# Designing a minibinder for an HTH luxR-type domain-containing protein

The target is an HTH luxR-type domain-containing protein from Enterobacterales.

Target sequence: MLNSFQSWPLRSLFPELSESQFRAAALYALGTSNREAASICCITESAIKKHLARSREALGLEDLASLRTLFNCRMLAGLYATIAELPSKSNPAVLSAV

Starting minibinder: SVERMIEIIEELAELAEKEVEKLEKAEDIDEARKKALEFAVSVFKFVLEVLGIAAKEQENKEELEERVEEIKERADELEERLEALN

Here is the predicted structure of the unmutated complex.
């Protein structure tokens, strides 16, 4: 699981991010310290901070607090919409069939 | 915060349980809905794994880890219920 933090269920929600950027952003947003994230990813804390900065830049954000907010809001909104079947007559897999 | 995220994920799991119940009661299985809920369960498992790691760094880690584990069990049960619909 740790080496496959690609997390394909969430990955499509963040096309702006590289895989390394996505992993760092996800760990940060969900509350993991940079030290722990570095350990999980088998890289340095400096590399984690670089990935977070580049994630922030790729998403057009000015600080890491905004990165956390955007990541969590997008993730939760997508998850909620999927569970509640919101504002589509069908889920995304069926839309192309019409 | 880690605790707030755990609370939100728990609420979404409750919603998912209601949606799975609807599938179980339907005369015909909506395969697209089943796949969507399986996707949501996959997301739950991923998020809960990370939250379990993050909880270890919190002052109330024992409480948070217990809550995370309880929600993981609910997610596993949802996965089994979805598989049983085949």
């Amino acid at each position: 699981m740790l080496n496959s933090f690609q997390s394909w269920p969430l990955r499509s929600l963040f096309p702006e991010l590289s895989e390394s950027q996505f992993r760092a952003a996800a760990l940060y947003a969900l509350g993991t310290s940079n030290r722990e994230a570095a350990s999980i990813c088998c890289i340095t804390e400096s590399a984690i901070k670089k990935h977070l900065a580049r994630s922030r830049e790729a998403l057009g954000l000015e600080d890491l607090a905004s990165l956390r907010t955007l990541f969590n809001c997008r993730m939760l909104a997508g998850l909620y919409a999927t569970i509640a079947e919101l504002p589509s007559k069908s889920n995304p897999a069926v839309l192309s069939a019409v | 915060s880690v605790e707030r995220m755990i609370e939100i994920i728990e609420e979404l799991a409750e919603l998912a349980e209601k949606e799975v119940e609807k599938l179980e009661k339907a005369e015909d299985i909506d395969e697209a809905r089943k796949k969507a809920l399986e996707f949501a369960v996959s997301v739950f498992k991923f998020v809960l794994e990370v939250l379990g790691i993050a909880a270890k760094e919190q002052e109330n880690k024992e409480e948070l880890e217990e809550r995370v584990e309880e929600i993981k069990e609910r997610a596993d049960e949802l996965e089994e219920r979805l598989e049983a619909l085949n």

All structures and binding outcomes here are computed predictions, not measurements.

## Polar contacts on binder helix 2

Trial 1. Binder Arg33 hydrogen-bonds to the backbone of target Thr82 and Ile83 and forms a salt bridge with Glu85. Is Arg33 to Gln expected to keep, gain or lose binding relative to the parent, the best design so far?

Prediction: Likely to lose a great deal. Gln33 only grazes target Leu86 and Pro87, apparently lacking the reach and charge for arginine's bonds.

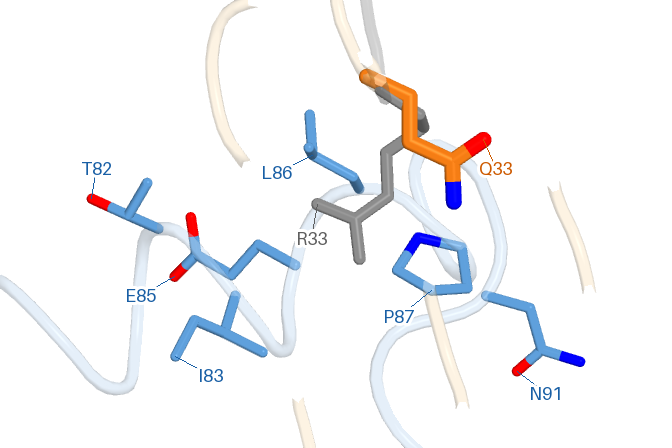
Arg33 to Gln near target Thr82, Ile83 and Glu85, with the old side chain gray, the new one orange and target residues blue. Dashes in these pictures mark polar contacts in a single prediction; the text follows the consensus of the predictions, so the two can differ.

Trial 2. Binder Glu57 hydrogen-bonds to target Ser33, including its backbone, despite the like charge of nearby Glu36. Does Glu57 to Val weaken predicted binding?

Prediction: Yes, greatly, and no reliable pose emerges. Valine's side chain cannot hydrogen-bond, which probably outweighs any relief from repulsion.

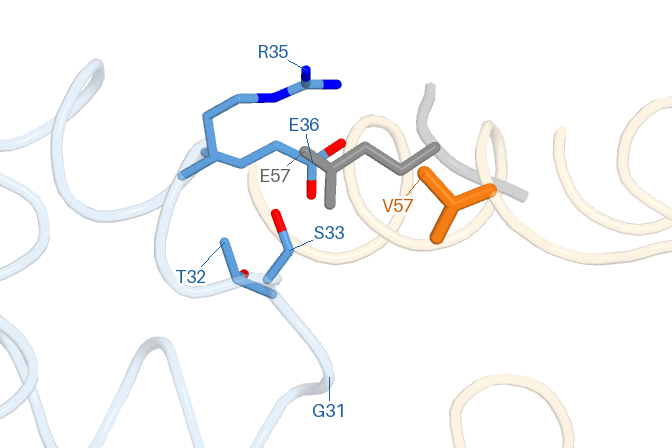
Glu57 to Val near target Ser33 and Glu36.

## Around target Leu30 and Ile83

Trial 3. Binder Ala40, in helix 2, rests against target Ile83. How does Ala40 to Met compare with the parent?

Prediction: It probably does far worse, and its placement is uncertain. The space seems too tight for a long side chain.

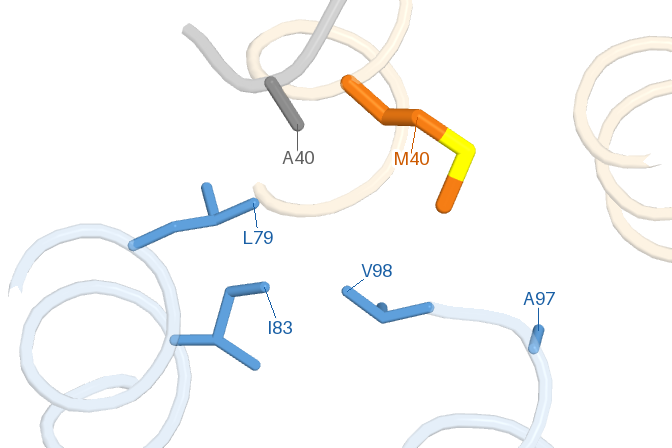
Ala40 to Met near target Leu79 and Ile83.

Trial 4. Binder Val50, in helix 2, sits against target Phe5, Leu27 and Leu30. Verdict on Val50 to Arg?

Prediction: Strongly detrimental, with no dependable pose. Burying a charge in this nonpolar patch is presumably costly.

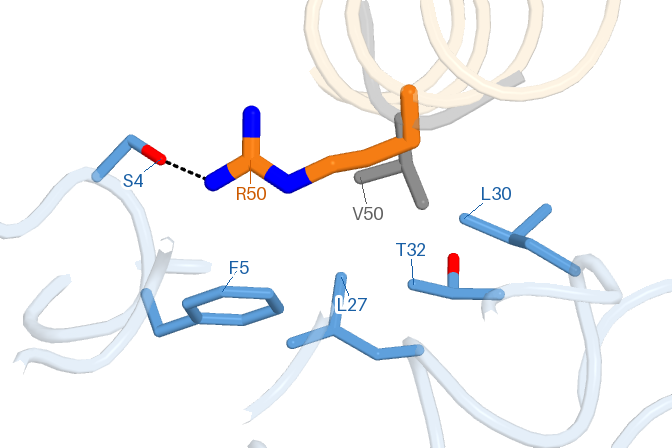
Val50 to Arg near target Phe5, Leu27 and Leu30.

Trial 5. Binder Glu19, in helix 1, touches target Ile83, while Glu57 bonds to target Ser33. Should Glu19 to Asp with Glu57 to Asp keep, gain or lose binding?

Prediction: Likely to lose heavily, leaving the pose unresolved. The shorter aspartates may fall short of their partners, but either mutation could be responsible.

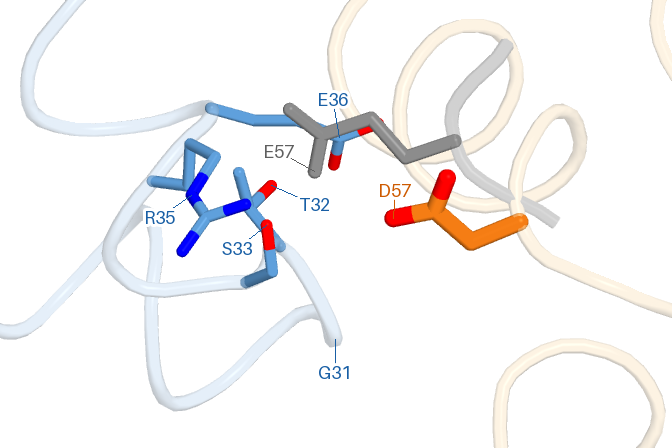
Glu57 to Asp near target Ser33 and Glu36.

Trial 6. Binder Met5, in helix 1, lies against target Leu30, Asn72 and Leu76. Would Met5 to Trp make a weaker binder?

Prediction: Yes, much weaker, without a trustworthy pose. A broad, rigid ring may not fit where flexible methionine does.

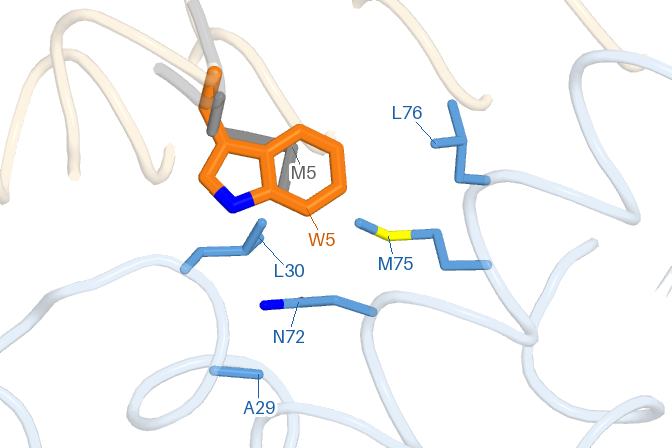
Met5 to Trp near target Leu30, Asn72 and Leu76.

Trial 7. Binder Val50 contacts target Phe5, Leu27 and Leu30. How does Val50 to Ile measure up to the parent?

Prediction: It probably outperforms the parent, and takes its place. Ile50 keeps target Leu27 and Leu30 and trades Phe5 for Leu2 and Ala26, while binder Phe46 gains target Phe22. One extra carbon seems to fill the patch better while, unlike arginine, keeping it nonpolar.

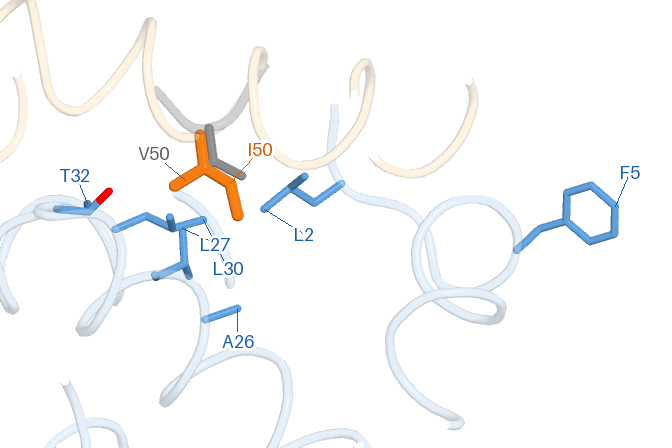
Val50 to Ile near target Leu2, Ala26, Leu27 and Leu30.

## Around target Leu79

Trial 8. Binder Ile9, in helix 1, only brushes target Leu76 and Leu79. Verdict on Ile9 to Met?

Prediction: Detrimental. Met9 merely skims Leu76, but its neighbors shift. Binder Phe44 loses target Leu79 and Ile83, and binder Ala40 trades Ile83 for Thr82. Gains elsewhere do not appear to compensate, so Ile9 may help position the contact residues.

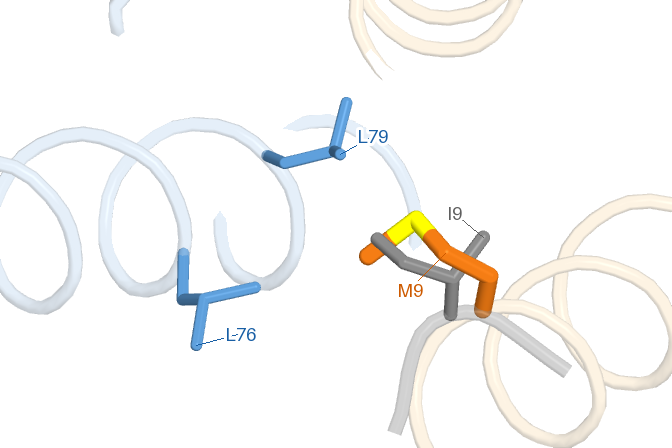
Ile9 to Met near target Leu76 and Leu79.

Trial 9. Binder Leu12, in helix 1, meets target Leu79 and Tyr80. Is Leu12 to Ile expected to keep, gain or lose binding?

Prediction: Likely to lose substantially. Ile12 holds Leu79 but loses Tyr80. Branching closer to the backbone probably gives it the wrong shape to span both.

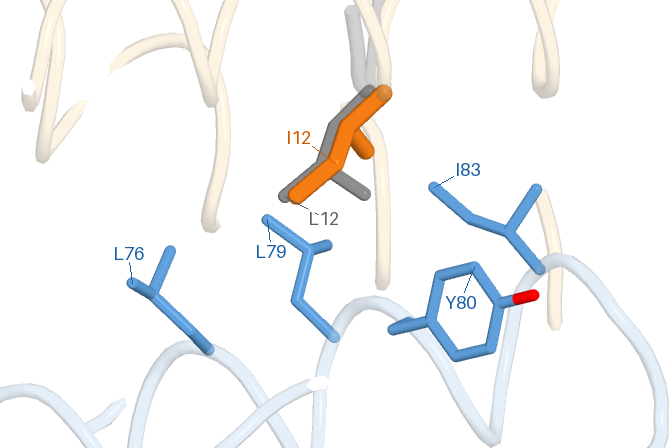
Leu12 to Ile near target Leu79 and Tyr80.

Trial 10. Binder Glu7 has no consistent target contact, while Val43, in helix 2, presses on target Leu10 and Leu79. Do Glu7 to Asp and Val43 to Ala together weaken predicted binding?

Prediction: Yes, they make a weaker binder. Asp7 stays clear, Ala43 scarcely reaches either leucine, and binder Phe46 loses target Leu10, Phe22 and Ala26. A gap at 43 is a plausible cause, though neither mutation is tested alone.

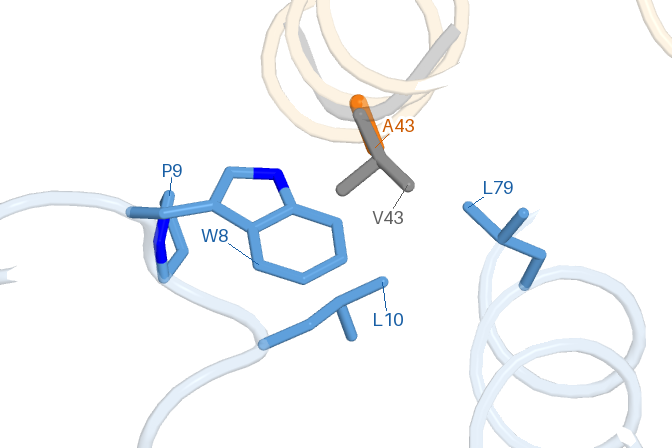
Val43 to Ala near target Leu10 and Leu79.

## The face and flanks of the binder's helices

Trial 11. Binder Lys35, in helix 2, makes no lasting contact with the target. How does Lys35 to Ile compare with the parent?

Prediction: It probably does far worse, with no convincing pose. The contacts do not explain this.

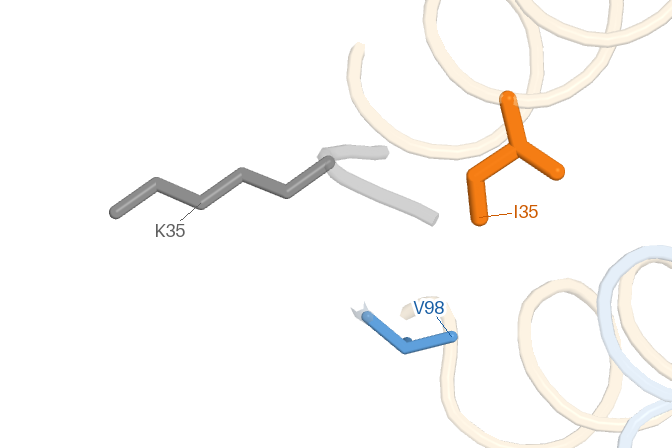
Lys35 to Ile laid onto the parent's pose, with target Val98.

Trial 12. Binder Ala16, in helix 1, touches target Ile83, and Val47, in helix 2, touches target Leu30 and Met75. Verdict on Ala16 to Leu with Val47 to Leu?

Prediction: Highly detrimental, and the complex is uncertain. Either larger side chain could crowd a snug site.

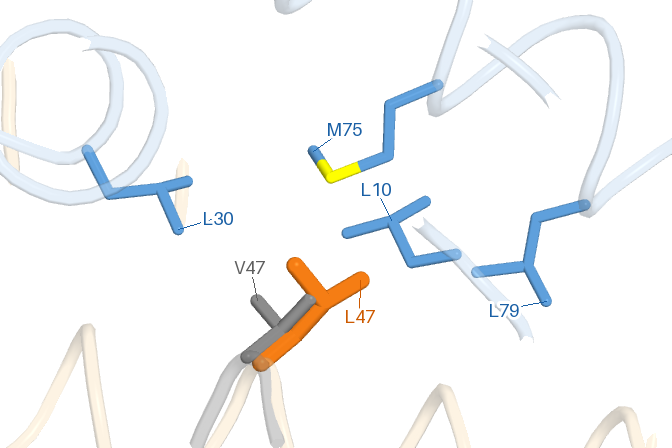
Val47 to Leu laid onto the parent's pose, near target Leu30 and Met75.

Trial 13. Binder Leu37, in helix 2, leans on target Ile83. Should Leu37 to Asn keep, gain or lose binding?

Prediction: Likely to lose sharply, with no settled pose. A polar amide is probably a poor partner for isoleucine.

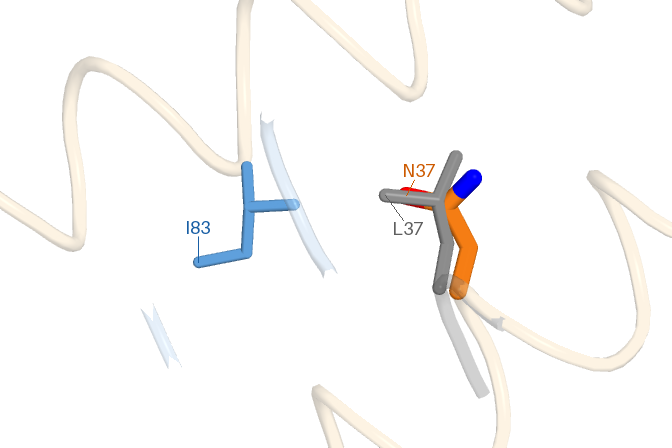
Leu37 to Asn laid onto the parent's pose, near target Ile83.

Trial 14. Binder Ile53, in helix 2, lies against target Glu36 and Ile40. Would Ile53 to Val make a weaker binder?

Prediction: Yes, weaker. Val53 keeps both partners, so the contacts give no clear reason, although the smaller side chain may cover them less fully.

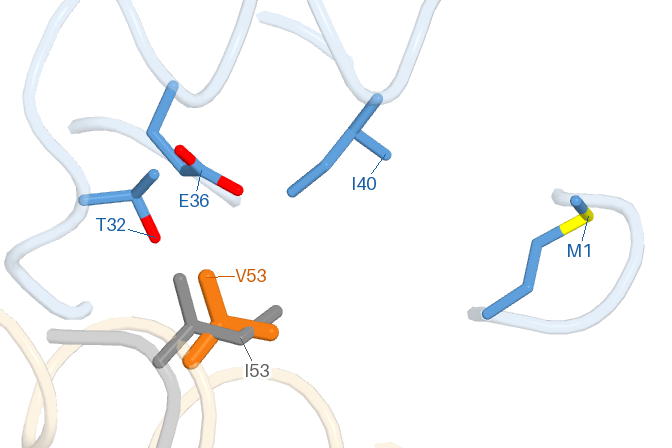
Ile53 to Val near target Glu36 and Ile40.

Trial 15. Binder Met5 contacts target Leu30, Asn72 and Leu76. How does Met5 to Gln fare against the parent?

Prediction: It probably falls far short, and its pose is unreliable. Glutamine is similar in size but polar. Together with the tryptophan result, this suggests the site needs a chain both slender and nonpolar.

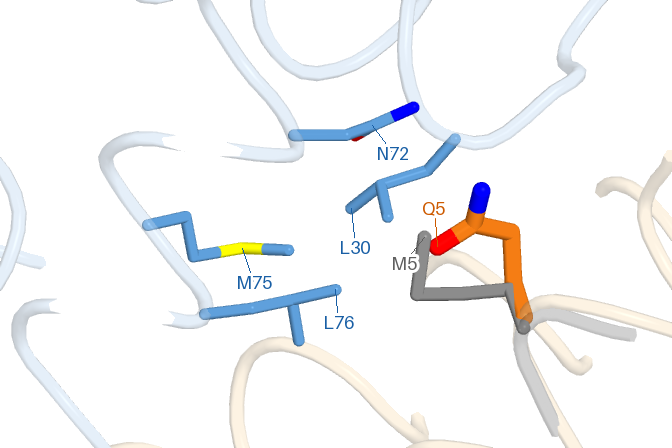
Met5 to Gln near target Leu30, Asn72 and Leu76.

## Around target Ile83 and Pro9

Trial 16. Binder Phe44, in helix 2, covers target Leu79 and Ile83. Verdict on Phe44 to Arg?

Prediction: Severely detrimental, without a credible pose. Replacing the ring with a charged group presumably disrupts hydrophobic packing.

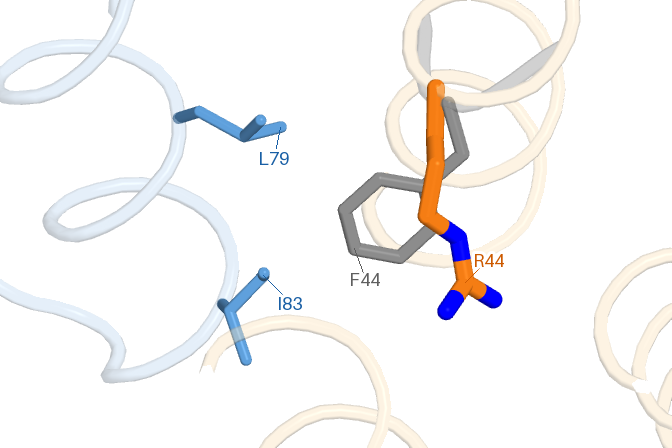
Phe44 to Arg laid onto the parent's pose, near target Leu79 and Ile83.

Trial 17. Binder Leu37 and Ala40 both touch target Ile83. Is Leu37 to Arg with Ala40 to Phe expected to keep, gain or lose binding?

Prediction: Likely to lose a great deal, with the placement in doubt. Polarity at 37 and bulk at 40 each fare poorly in earlier trials, so both may contribute.

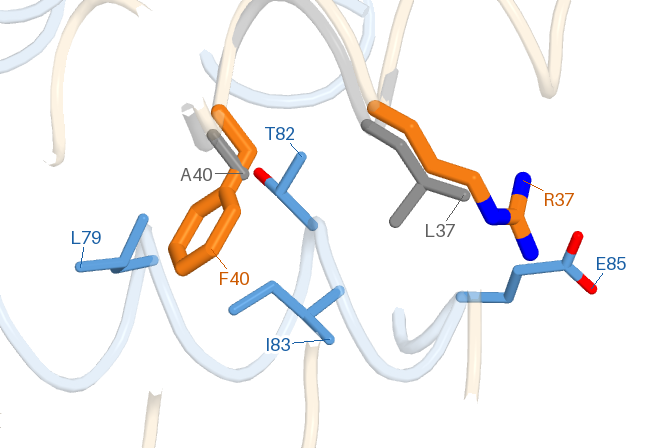
Leu37 to Arg and Ala40 to Phe laid onto the parent's pose, near target Leu79, Thr82, Ile83 and Glu85.

Trial 18. Binder Glu19 touches target Ile83, and Phe39, in helix 2, rests on target Pro9. Do Glu19 to Lys and Phe39 to Trp together weaken predicted binding?

Prediction: No, the variant is far stronger, and both mutations are kept. Lys19 still touches Ile83. Trp39 retains Pro9, hydrogen-bonds to its backbone, and adds target Leu13, Gly78, Leu79 and Thr82. The larger ring and its NH donor offer a plausible explanation, but the two mutations' effects cannot be separated.

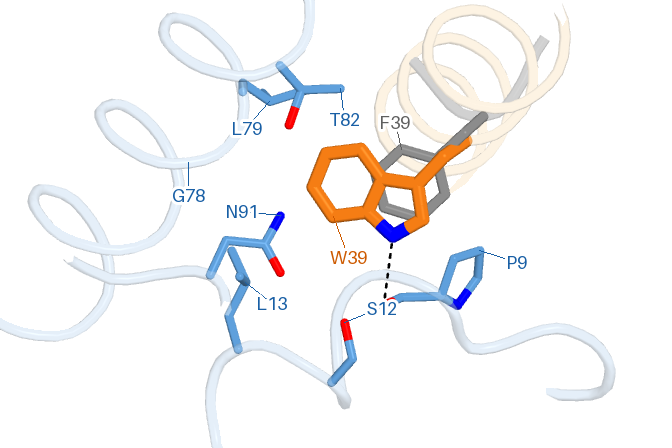
Phe39 to Trp near target Pro9, Leu13, Gly78, Leu79 and Thr82.

## What this target wants from a binder

The best design carries Glu19 to Lys, Phe39 to Trp and Val50 to Ile. It is predicted to bind far better than the starting design, with a confidently modelled interface.

Final minibinder: SVERMIEIIEELAELAEKKVEKLEKAEDIDEARKKALEWAVSVFKFVLEILGIAAKEQENKEELEERVEEIKERADELEERLEALN

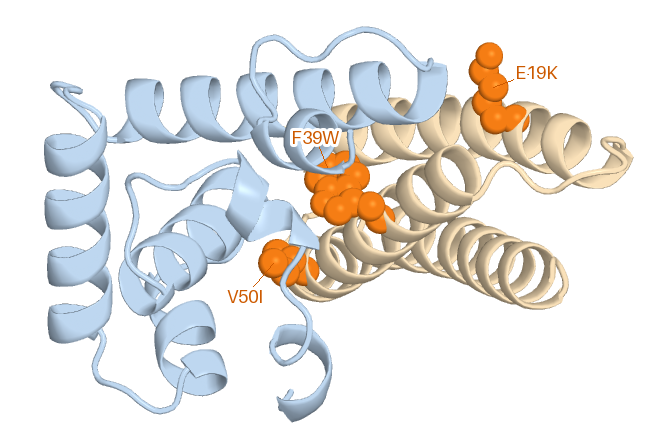
The final complex, with the target pale blue, the binder pale orange and the side chains that differ from the start as orange spheres.

The predictions favor a closely fitted nonpolar face. On binder helix 1, that means slender Met5 against target Leu30 and Leu76, and Leu12 spanning target Leu79 and Tyr80. On helix 2, it means Leu37 and Phe44 against target Ile83, Ile50 against target Leu27 and Leu30, and Ile53 against target Ile40. Binder Val43 and a large aromatic Trp39, the latter alongside Lys19, also appear suitable, though that evidence comes from paired mutations.

At the ends of this face, the predictions favor long polar side chains: binder Arg33 for the target's Thr82 and Ile83 backbone and Glu85, and binder Glu57 for target Ser33.

They disfavor polar or charged groups at binder positions 5, 37, 44 and 50, added bulk at 5 and 40, enlarging 16 and 47 together, and trimming 53. Even binder Ile9 and Lys35, which make little or no target contact, do better than the replacements tried.